Designing a minibinder against a DUF1573 domain-containing protein

The target is a DUF1573 domain-containing protein from the Bacteroidota/Chlorobiota group.

Target sequence: MFVLLMSCNNLKDLEMRVAKLETEVAALKRGGVSSSTSSALYPKFQFVEEEYNFGEIKDGAIVGHTFRFSNVGEAPLIISKATAACGCTVPAWPKEPIPPGGSGEIQVQFDSSNKPGIQNKVVTITANTQDKVKKLLIKAQVVGK

Starting binder sequence: SDYLEQQLKNQEEDIAELIADLRDEKSSPESNRDIRRMIAEGKENYRKLKVKYEEEKAKEASS

Predicted complex (target, then binder):
Amino acid sequence: MFVLLMSCNNLKDLEMRVAKLETEVAALKRGGVSSSTSSALYPKFQFVEEEYNFGEIKDGAIVGHTFRFSNVGEAPLIISKATAACGCTVPAWPKEPIPPGGSGEIQVQFDSSNKPGIQNKVVTITANTQDKVKKLLIKAQVVGK
Amino acid sequence: SDYLEQQLKNQEEDIAELIADLRDEKSSPESNRDIRRMIAEGKENYRKLKVKYEEEKAKEASS
């Protein structure tokens, strides 16, 4: 997105929005519902790692990482959607159900072109787990070409 | 400098995307905790970059 704005307020506005969101998140956390739920038959992700840092990479590099997981739940695990933040893609993820005790892999690719600096990206996995959404984290530091 | 300015813009965009991910009410508490951590890291990195950016702008103005 090209921005020609003369405003010096973008940085302060972002800081205020993040601070305000942190307050809202804290309030939601404290207002959580206290409830007992009976066991249900759900699949459950168990990832070997949920965060991967590519370290320092050159602007323009295309790097990849494979997140490995097992289904430690009691039902077949079905991934319905796998998306990622700008610059990241999920070129491969299991389309078939993963039985209880089975394993799977999610391949993530990051294209660092024109993204200098620290990158913190989220990969969002939608599945039939109890929480419905599992998020994986990607970090990198992109340096000049 | 143009490079630091680009880094500031990218960091702002990353934080904005993380905030949007945090608002996804379908996400687990564990995932949201990790995202909050990444937001805090991003804010700190943004602060550091802003200091460096202003130092470079001051040098450019004096030369």

Nothing here is measured: all structures and effects on binding are computed predictions.

The first design puts methionine in place of the binder's Asp21 and asparagine in place of Arg23, both in helix 1. Asp21 rests against target Val122 and forms a salt bridge with target Lys135, while Arg23 only grazes target Glu24. The design is predicted to bind more weakly than the start, which remains the running best. No reliable complex emerges, but a plausible cause is that methionine offers Lys135 no polar partner.

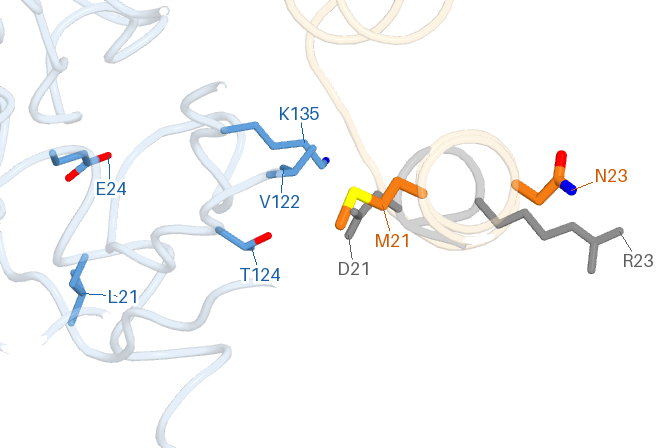
Methionine in place of Asp21 and asparagine in place of Arg23, with old side chains gray, new ones orange, and target residues including Glu24, Val122 and Lys135 blue. Dashes in these pictures mark polar contacts in a single prediction; some don't hold up in repeat predictions, and the text doesn't count them.

The second design has aspartate in place of Ser28, a loop residue that brushes target Asp131, and glutamate in place of Lys43, which pairs with target Glu22 from helix 2. Predicted binding is about the same, and neither substitution is kept. Asp28 gains a salt bridge to target Lys134 and binder Ile35 meets target Val122, but the bridge to Glu22 disappears, so the changes may cancel.

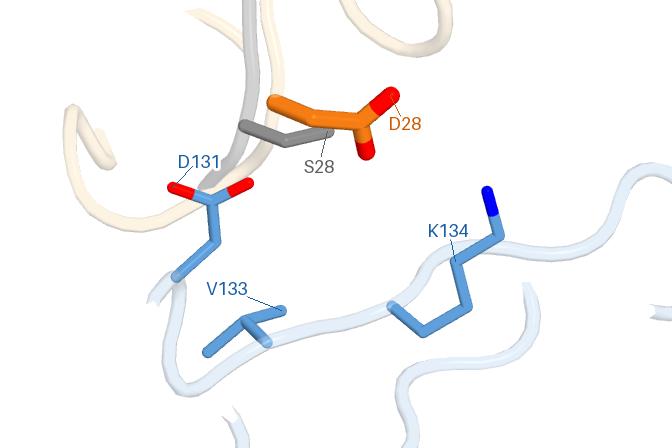
Aspartate in place of Ser28, with target Asp131, Val133 and Lys134.

Next, methionine in place of Asp21 is combined with alanine in place of Tyr3. The tyrosine lies against target Pro116 and Gly144 and hydrogen-bonds to the Gly144 backbone. This design is predicted to bind far worse than the running best and cannot be placed reliably. It probably weakens both ends of helix 1 at once.

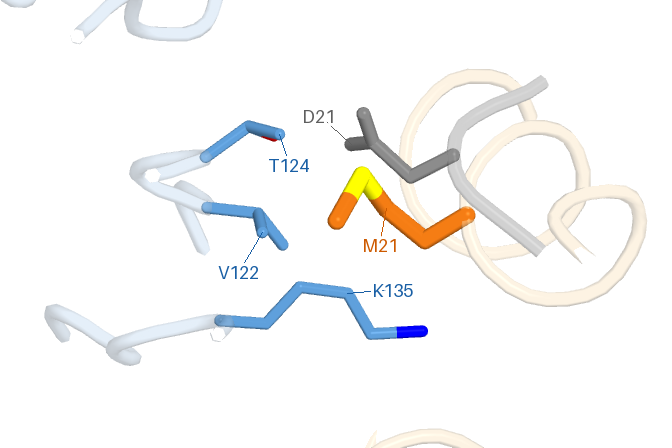
Methionine in place of Asp21, with target Val122, Thr124 and Lys135.

The fourth design puts aspartate in place of Asn10 and arginine in place of Glu17. Asn10 touches target Lys115 and hydrogen-bonds to the backbone of target Pro116, and Glu17 pairs with target Lys121. The binder is predicted to bind more weakly, with no dependable pose. Aspartate cannot donate a hydrogen bond as asparagine does, and arginine may repel Lys121, so either could be responsible.

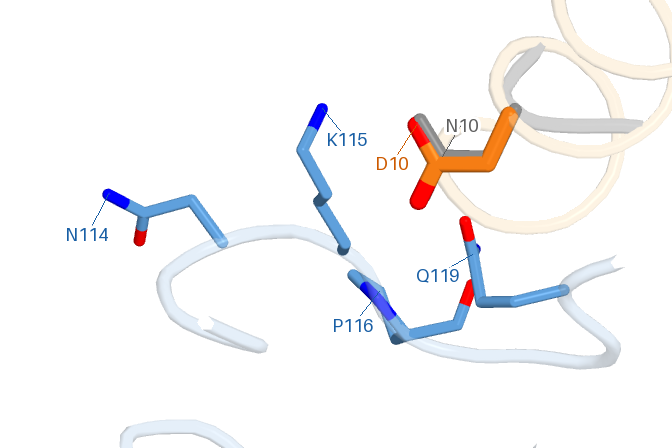
Aspartate in place of Asn10, overlaid on the earlier pose, with target Lys115 and Pro116.

The fifth design has leucine in place of Asp14 and valine in place of Glu17. Both acids form salt bridges with target Lys121, and Asp14 also hydrogen-bonds to the backbone of target Asn120. The result is predicted to bind far more weakly. Its contacts are uncertain, but two hydrocarbon side chains presumably leave the lysine and the backbone without polar partners.

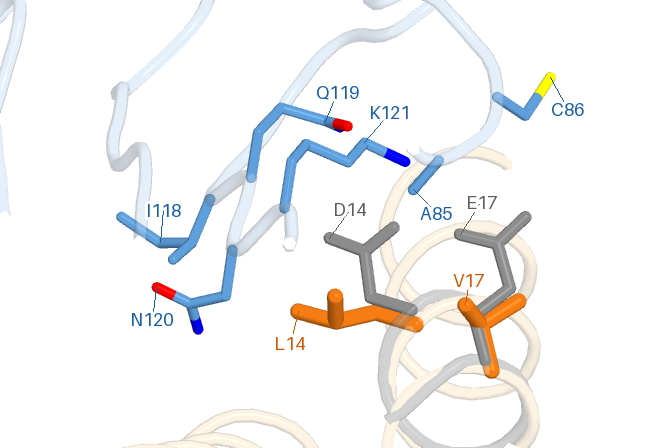
Leucine in place of Asp14 and valine in place of Glu17, with target Ala85, Asn120 and Lys121.

In the sixth design, glutamine stands in place of Asn10, the neighbor of target Lys115 and Pro116, and valine in place of Leu22, which has no lasting target contact. Predicted binding hardly changes, and the running best stands. Gln10 still touches Lys115 but loses the backbone hydrogen bond, and the pose shifts, taking binder Ile35 from target Lys135 to Val122. That hydrogen bond appears dispensable.

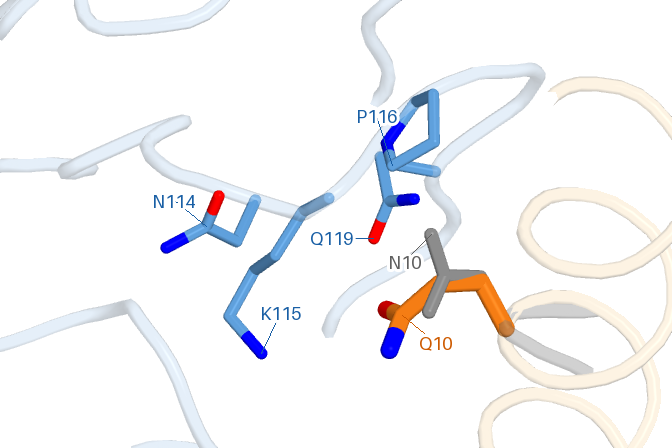
Glutamine in place of Asn10, with target Lys115 and Pro116.

The seventh design places phenylalanine in place of Asp21, beside target Val122 and Lys135, and lysine in place of Ser28, which skims target Asp131. It is predicted to bind far worse, and no convincing complex forms. The ring may be too bulky and nonpolar for the site, and the new lysine may be unwelcome near target Lys134.

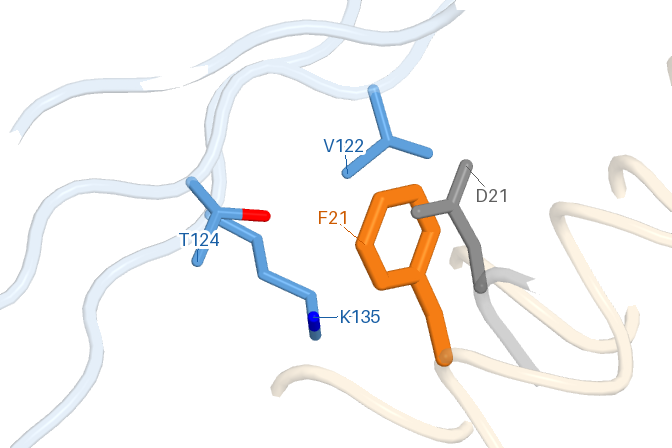
Phenylalanine in place of Asp21, with target Val122, Thr124 and Lys135.

Alanine in place of Tyr3 returns in the eighth design, with phenylalanine in place of Asp14. The old residues hydrogen-bond to the target backbone at Gly144 and Asn120, respectively. This binder is predicted to bind far more weakly and has no settled position. Neither new side chain can make those bonds, which may help align helix 1.

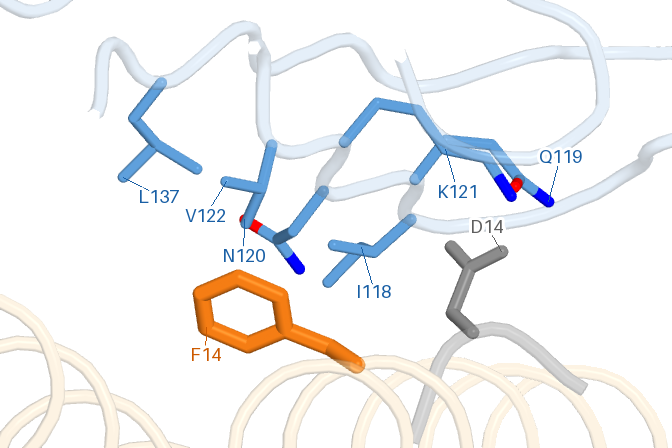
Phenylalanine in place of Asp14, with target Asn120, Lys121 and Val122.

The ninth design has threonine in place of Gln7, which lies against target Pro116 and Gly117, and tyrosine in place of Asp21, the partner of target Lys135. It is predicted to bind worse, and its pose is unreliable. Tyrosine may be too large despite its hydroxyl, while threonine is shorter than glutamine and less suited to a helix.

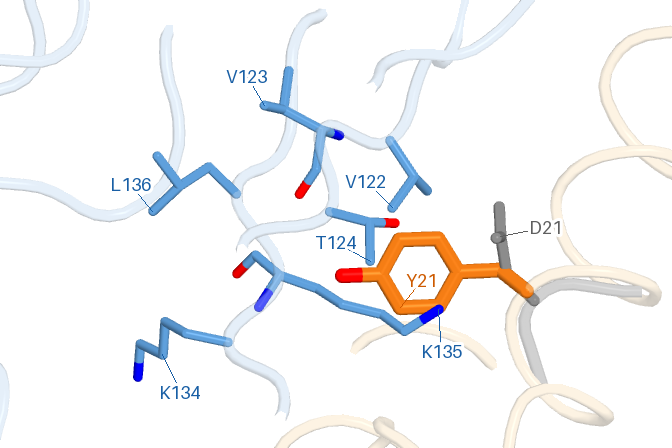
Tyrosine in place of Asp21, overlaid on the earlier pose, with target Val122, Thr124 and Lys135.

The tenth design pairs phenylalanine in place of Asp14, the partner of target Asn120 and Lys121, with alanine in place of Gly42, which makes no stable target contact. The pair is predicted to bind more weakly than the running best. No new contacts can be trusted, but the loss of Asp14's polar interactions is the likelier cause.

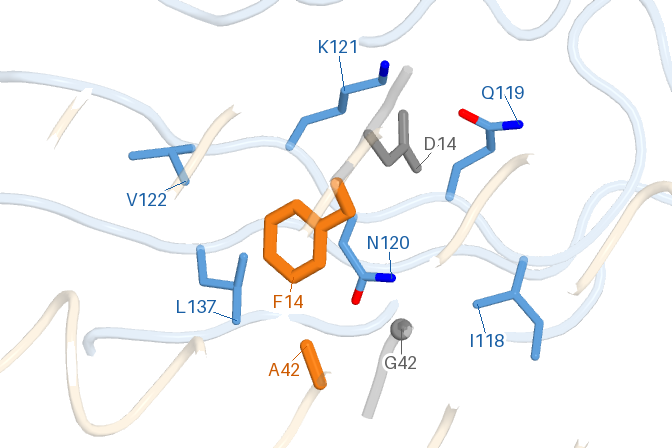
Phenylalanine in place of Asp14 and alanine in place of Gly42, with target Ile118, Asn120 and Lys121.

The eleventh design puts leucine in place of the same Asp14 and arginine in place of Ile19, which rests on target Leu21. It is predicted to bind far worse, with no well-defined complex. Arginine may suit the leucine poorly, and the shared decline of designs with a hydrophobic residue at position 14 suggests that the aspartate matters.

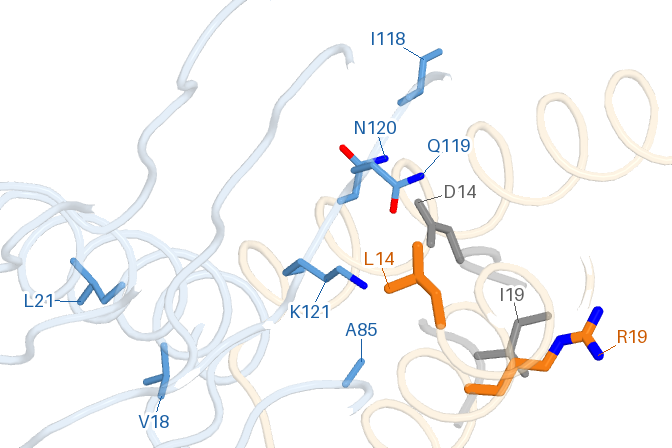
Leucine in place of Asp14 and arginine in place of Ile19, with target Leu21, Asn120 and Lys121.

The twelfth design has alanine in place of Glu17, which pairs with target Lys121, and aspartate in place of Glu30, which has no regular target partner. It is predicted to bind about as well as the running best and is not kept. Neither new residue holds a target contact. The Glu17 salt bridge seems expendable, perhaps because binder Asp14 also serves Lys121.

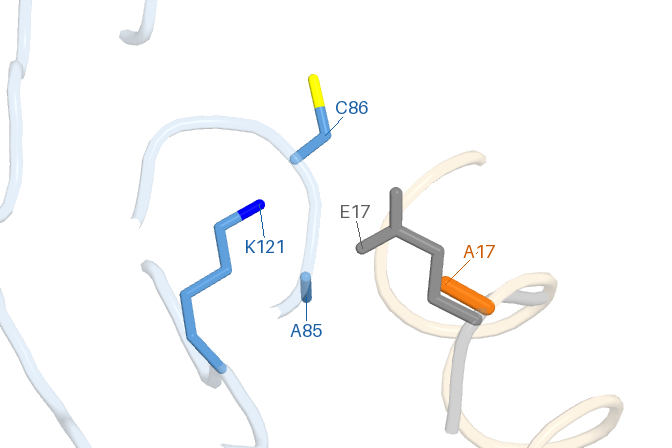
Alanine in place of Glu17, with target Ala85, Cys86 and Lys121.

In helix 2, the thirteenth design puts phenylalanine in place of Ile35, which leans on target Lys135, and glutamate in place of Arg36, which grazes target Lys29. The binder is predicted to bind far more weakly, and its placement is unresolved. The ring may crowd the interface, although the charge reversal could also contribute.

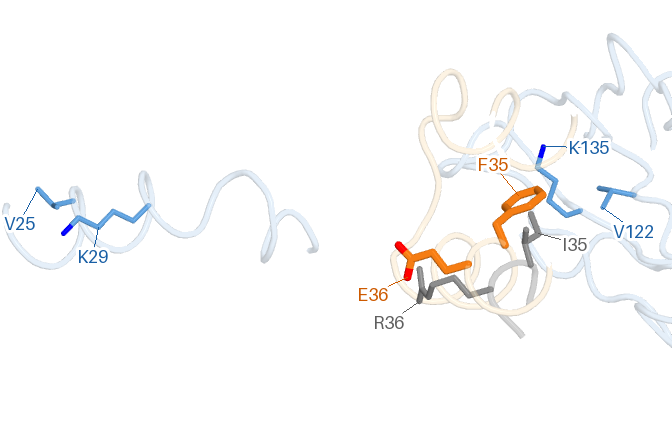
Phenylalanine in place of Ile35 and glutamate in place of Arg36, with target Lys29, Val122 and Lys135.

The fourteenth design has asparagine in place of Asp21, the salt-bridge partner of target Lys135, and aspartate in place of Lys26, a loop residue lightly touching target Asp131, Lys132 and Val133. It is predicted to bind more tightly and becomes the running best. Asn21 lies against Val122 and Lys135 and hydrogen-bonds to the lysine, while Asp26 settles against Lys132 and Val133. Position 21 thus seems to need a small polar group more than a charge, and an acid at position 26 may suit the nearby lysines. Neither substitution can be credited alone.

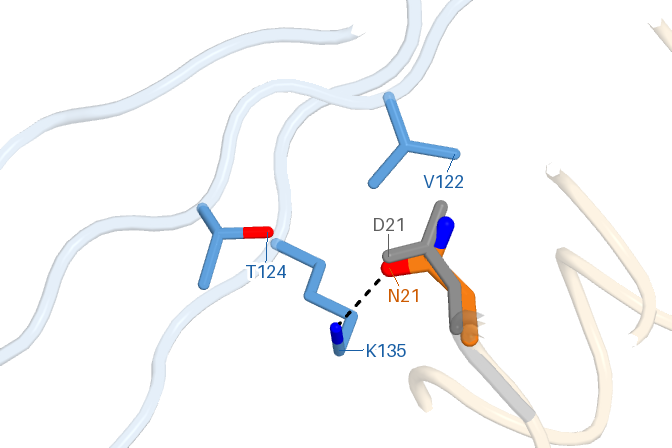
Asparagine in place of Asp21, with target Val122, Thr124 and Lys135.

On this background, the fifteenth design puts aspartate in place of Ser31, now only brushing target Lys135, and arginine in place of Asp34, which touches target Leu137 and sits near the like charge of target Glu50. It is predicted to bind better, and both substitutions carry forward. Arg34 forms a salt bridge with Glu50, Asp31 forms one with target Lys134, and both hydrogen-bond to the Lys135 backbone. Binder Met38 also gains contact with target Lys139. Each new residue has a like charge nearby as well, but the complementary pairs and backbone bonds apparently outweigh that repulsion.

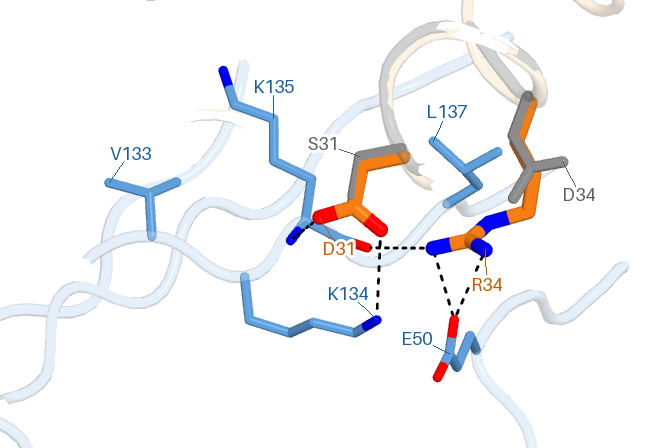
Arginine in place of Asp34 and aspartate in place of Ser31, with target Glu50, Lys134, Lys135 and Leu137.

The sixteenth design has alanine in place of Arg23, now without a steady target partner, and isoleucine in place of Ser27, which skims target Val133 and Lys135. Predicted binding is essentially unchanged, so neither is retained. Ile27 rests on Lys135, binder Ile35 gains contact with target Val122 and Lys135, and binder Arg34 bonds to the backbone of target Glu50, while binder Asn10 loses its bond to target Pro116. The contacts do not readily explain the lack of improvement.

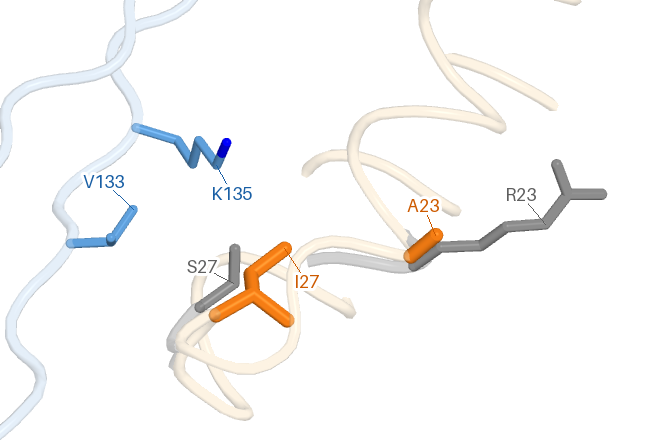
Isoleucine in place of Ser27 and alanine in place of Arg23, with target Val133 and Lys135.

The seventeenth design puts isoleucine in place of Gln11, which grazes target Ile118 and Asn120, and alanine in place of Gly42, which has no lasting target contact. Predicted to bind more tightly, it becomes the running best. Ile11 only brushes Ile118, Ala42 just reaches Asn120, and binder Glu17 loses its salt bridge to target Lys121, so the contacts explain little. Alanine may steady helix 2, and isoleucine may be a better neighbor for the nonpolar Ile118.

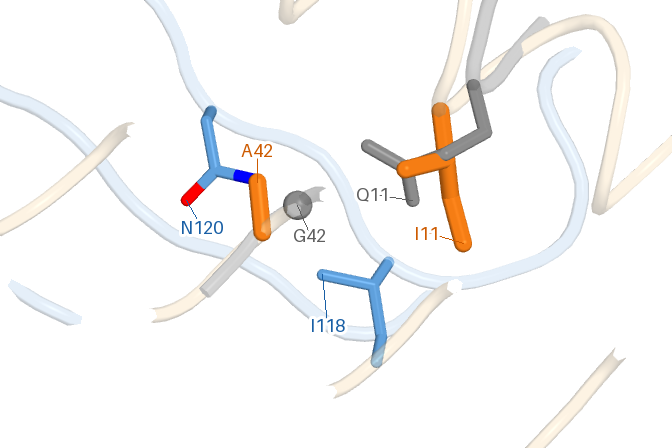
Isoleucine in place of Gln11 and alanine in place of Gly42, with target Ile118 and Asn120.

This design is the best overall. It carries Ile11, Asn21, Asp26, Asp31, Arg34 and Ala42, has a confidently modelled interface, and is predicted to bind far better than the start.

Final binder sequence: SDYLEQQLKNIEEDIAELIANLRDEDSSPEDNRRIRRMIAEAKENYRKLKVKYEEEKAKEASS

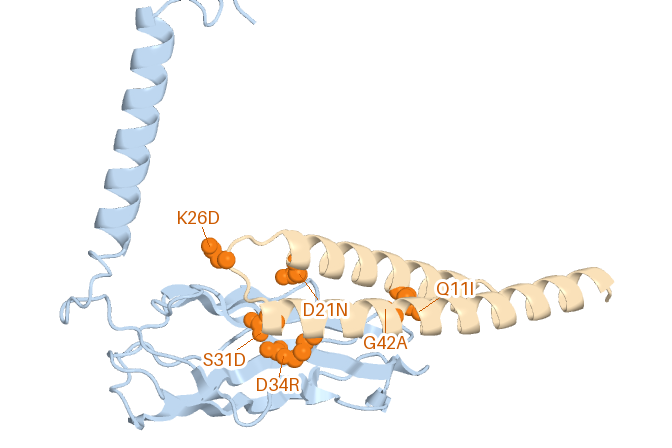
The whole final complex, with the target pale blue, the binder pale orange, and side chains that differ from the start as orange spheres.

The predictions favor a binder that meets this target's exposed backbone and lysines with well-placed polar groups. In helix 1, that means tyrosine at position 3 against target Pro116 and Gly144, aspartate at 14 for target Asn120 and Lys121, and a small polar residue such as asparagine at 21 for target Val122 and Lys135. In the loop, aspartates at 24 and 26 meet target Lys135 and Lys132. In helix 2, they favor aspartate at 31 with arginine at 34, matching target Lys134 and Glu50, supported by nonpolar packing from binder Ile35 and Met38 and a salt bridge from binder Glu41 to target Lys139. Isoleucine at 11 and alanine at 42 are favored as a pair, while the salt bridge from position 17 appears optional.

The clearest things to avoid are hydrophobic or aromatic residues at binder positions 14 and 21. Alanine at 3 and phenylalanine at 35 also occur only in designs predicted to bind far worse, although neither is tested on its own.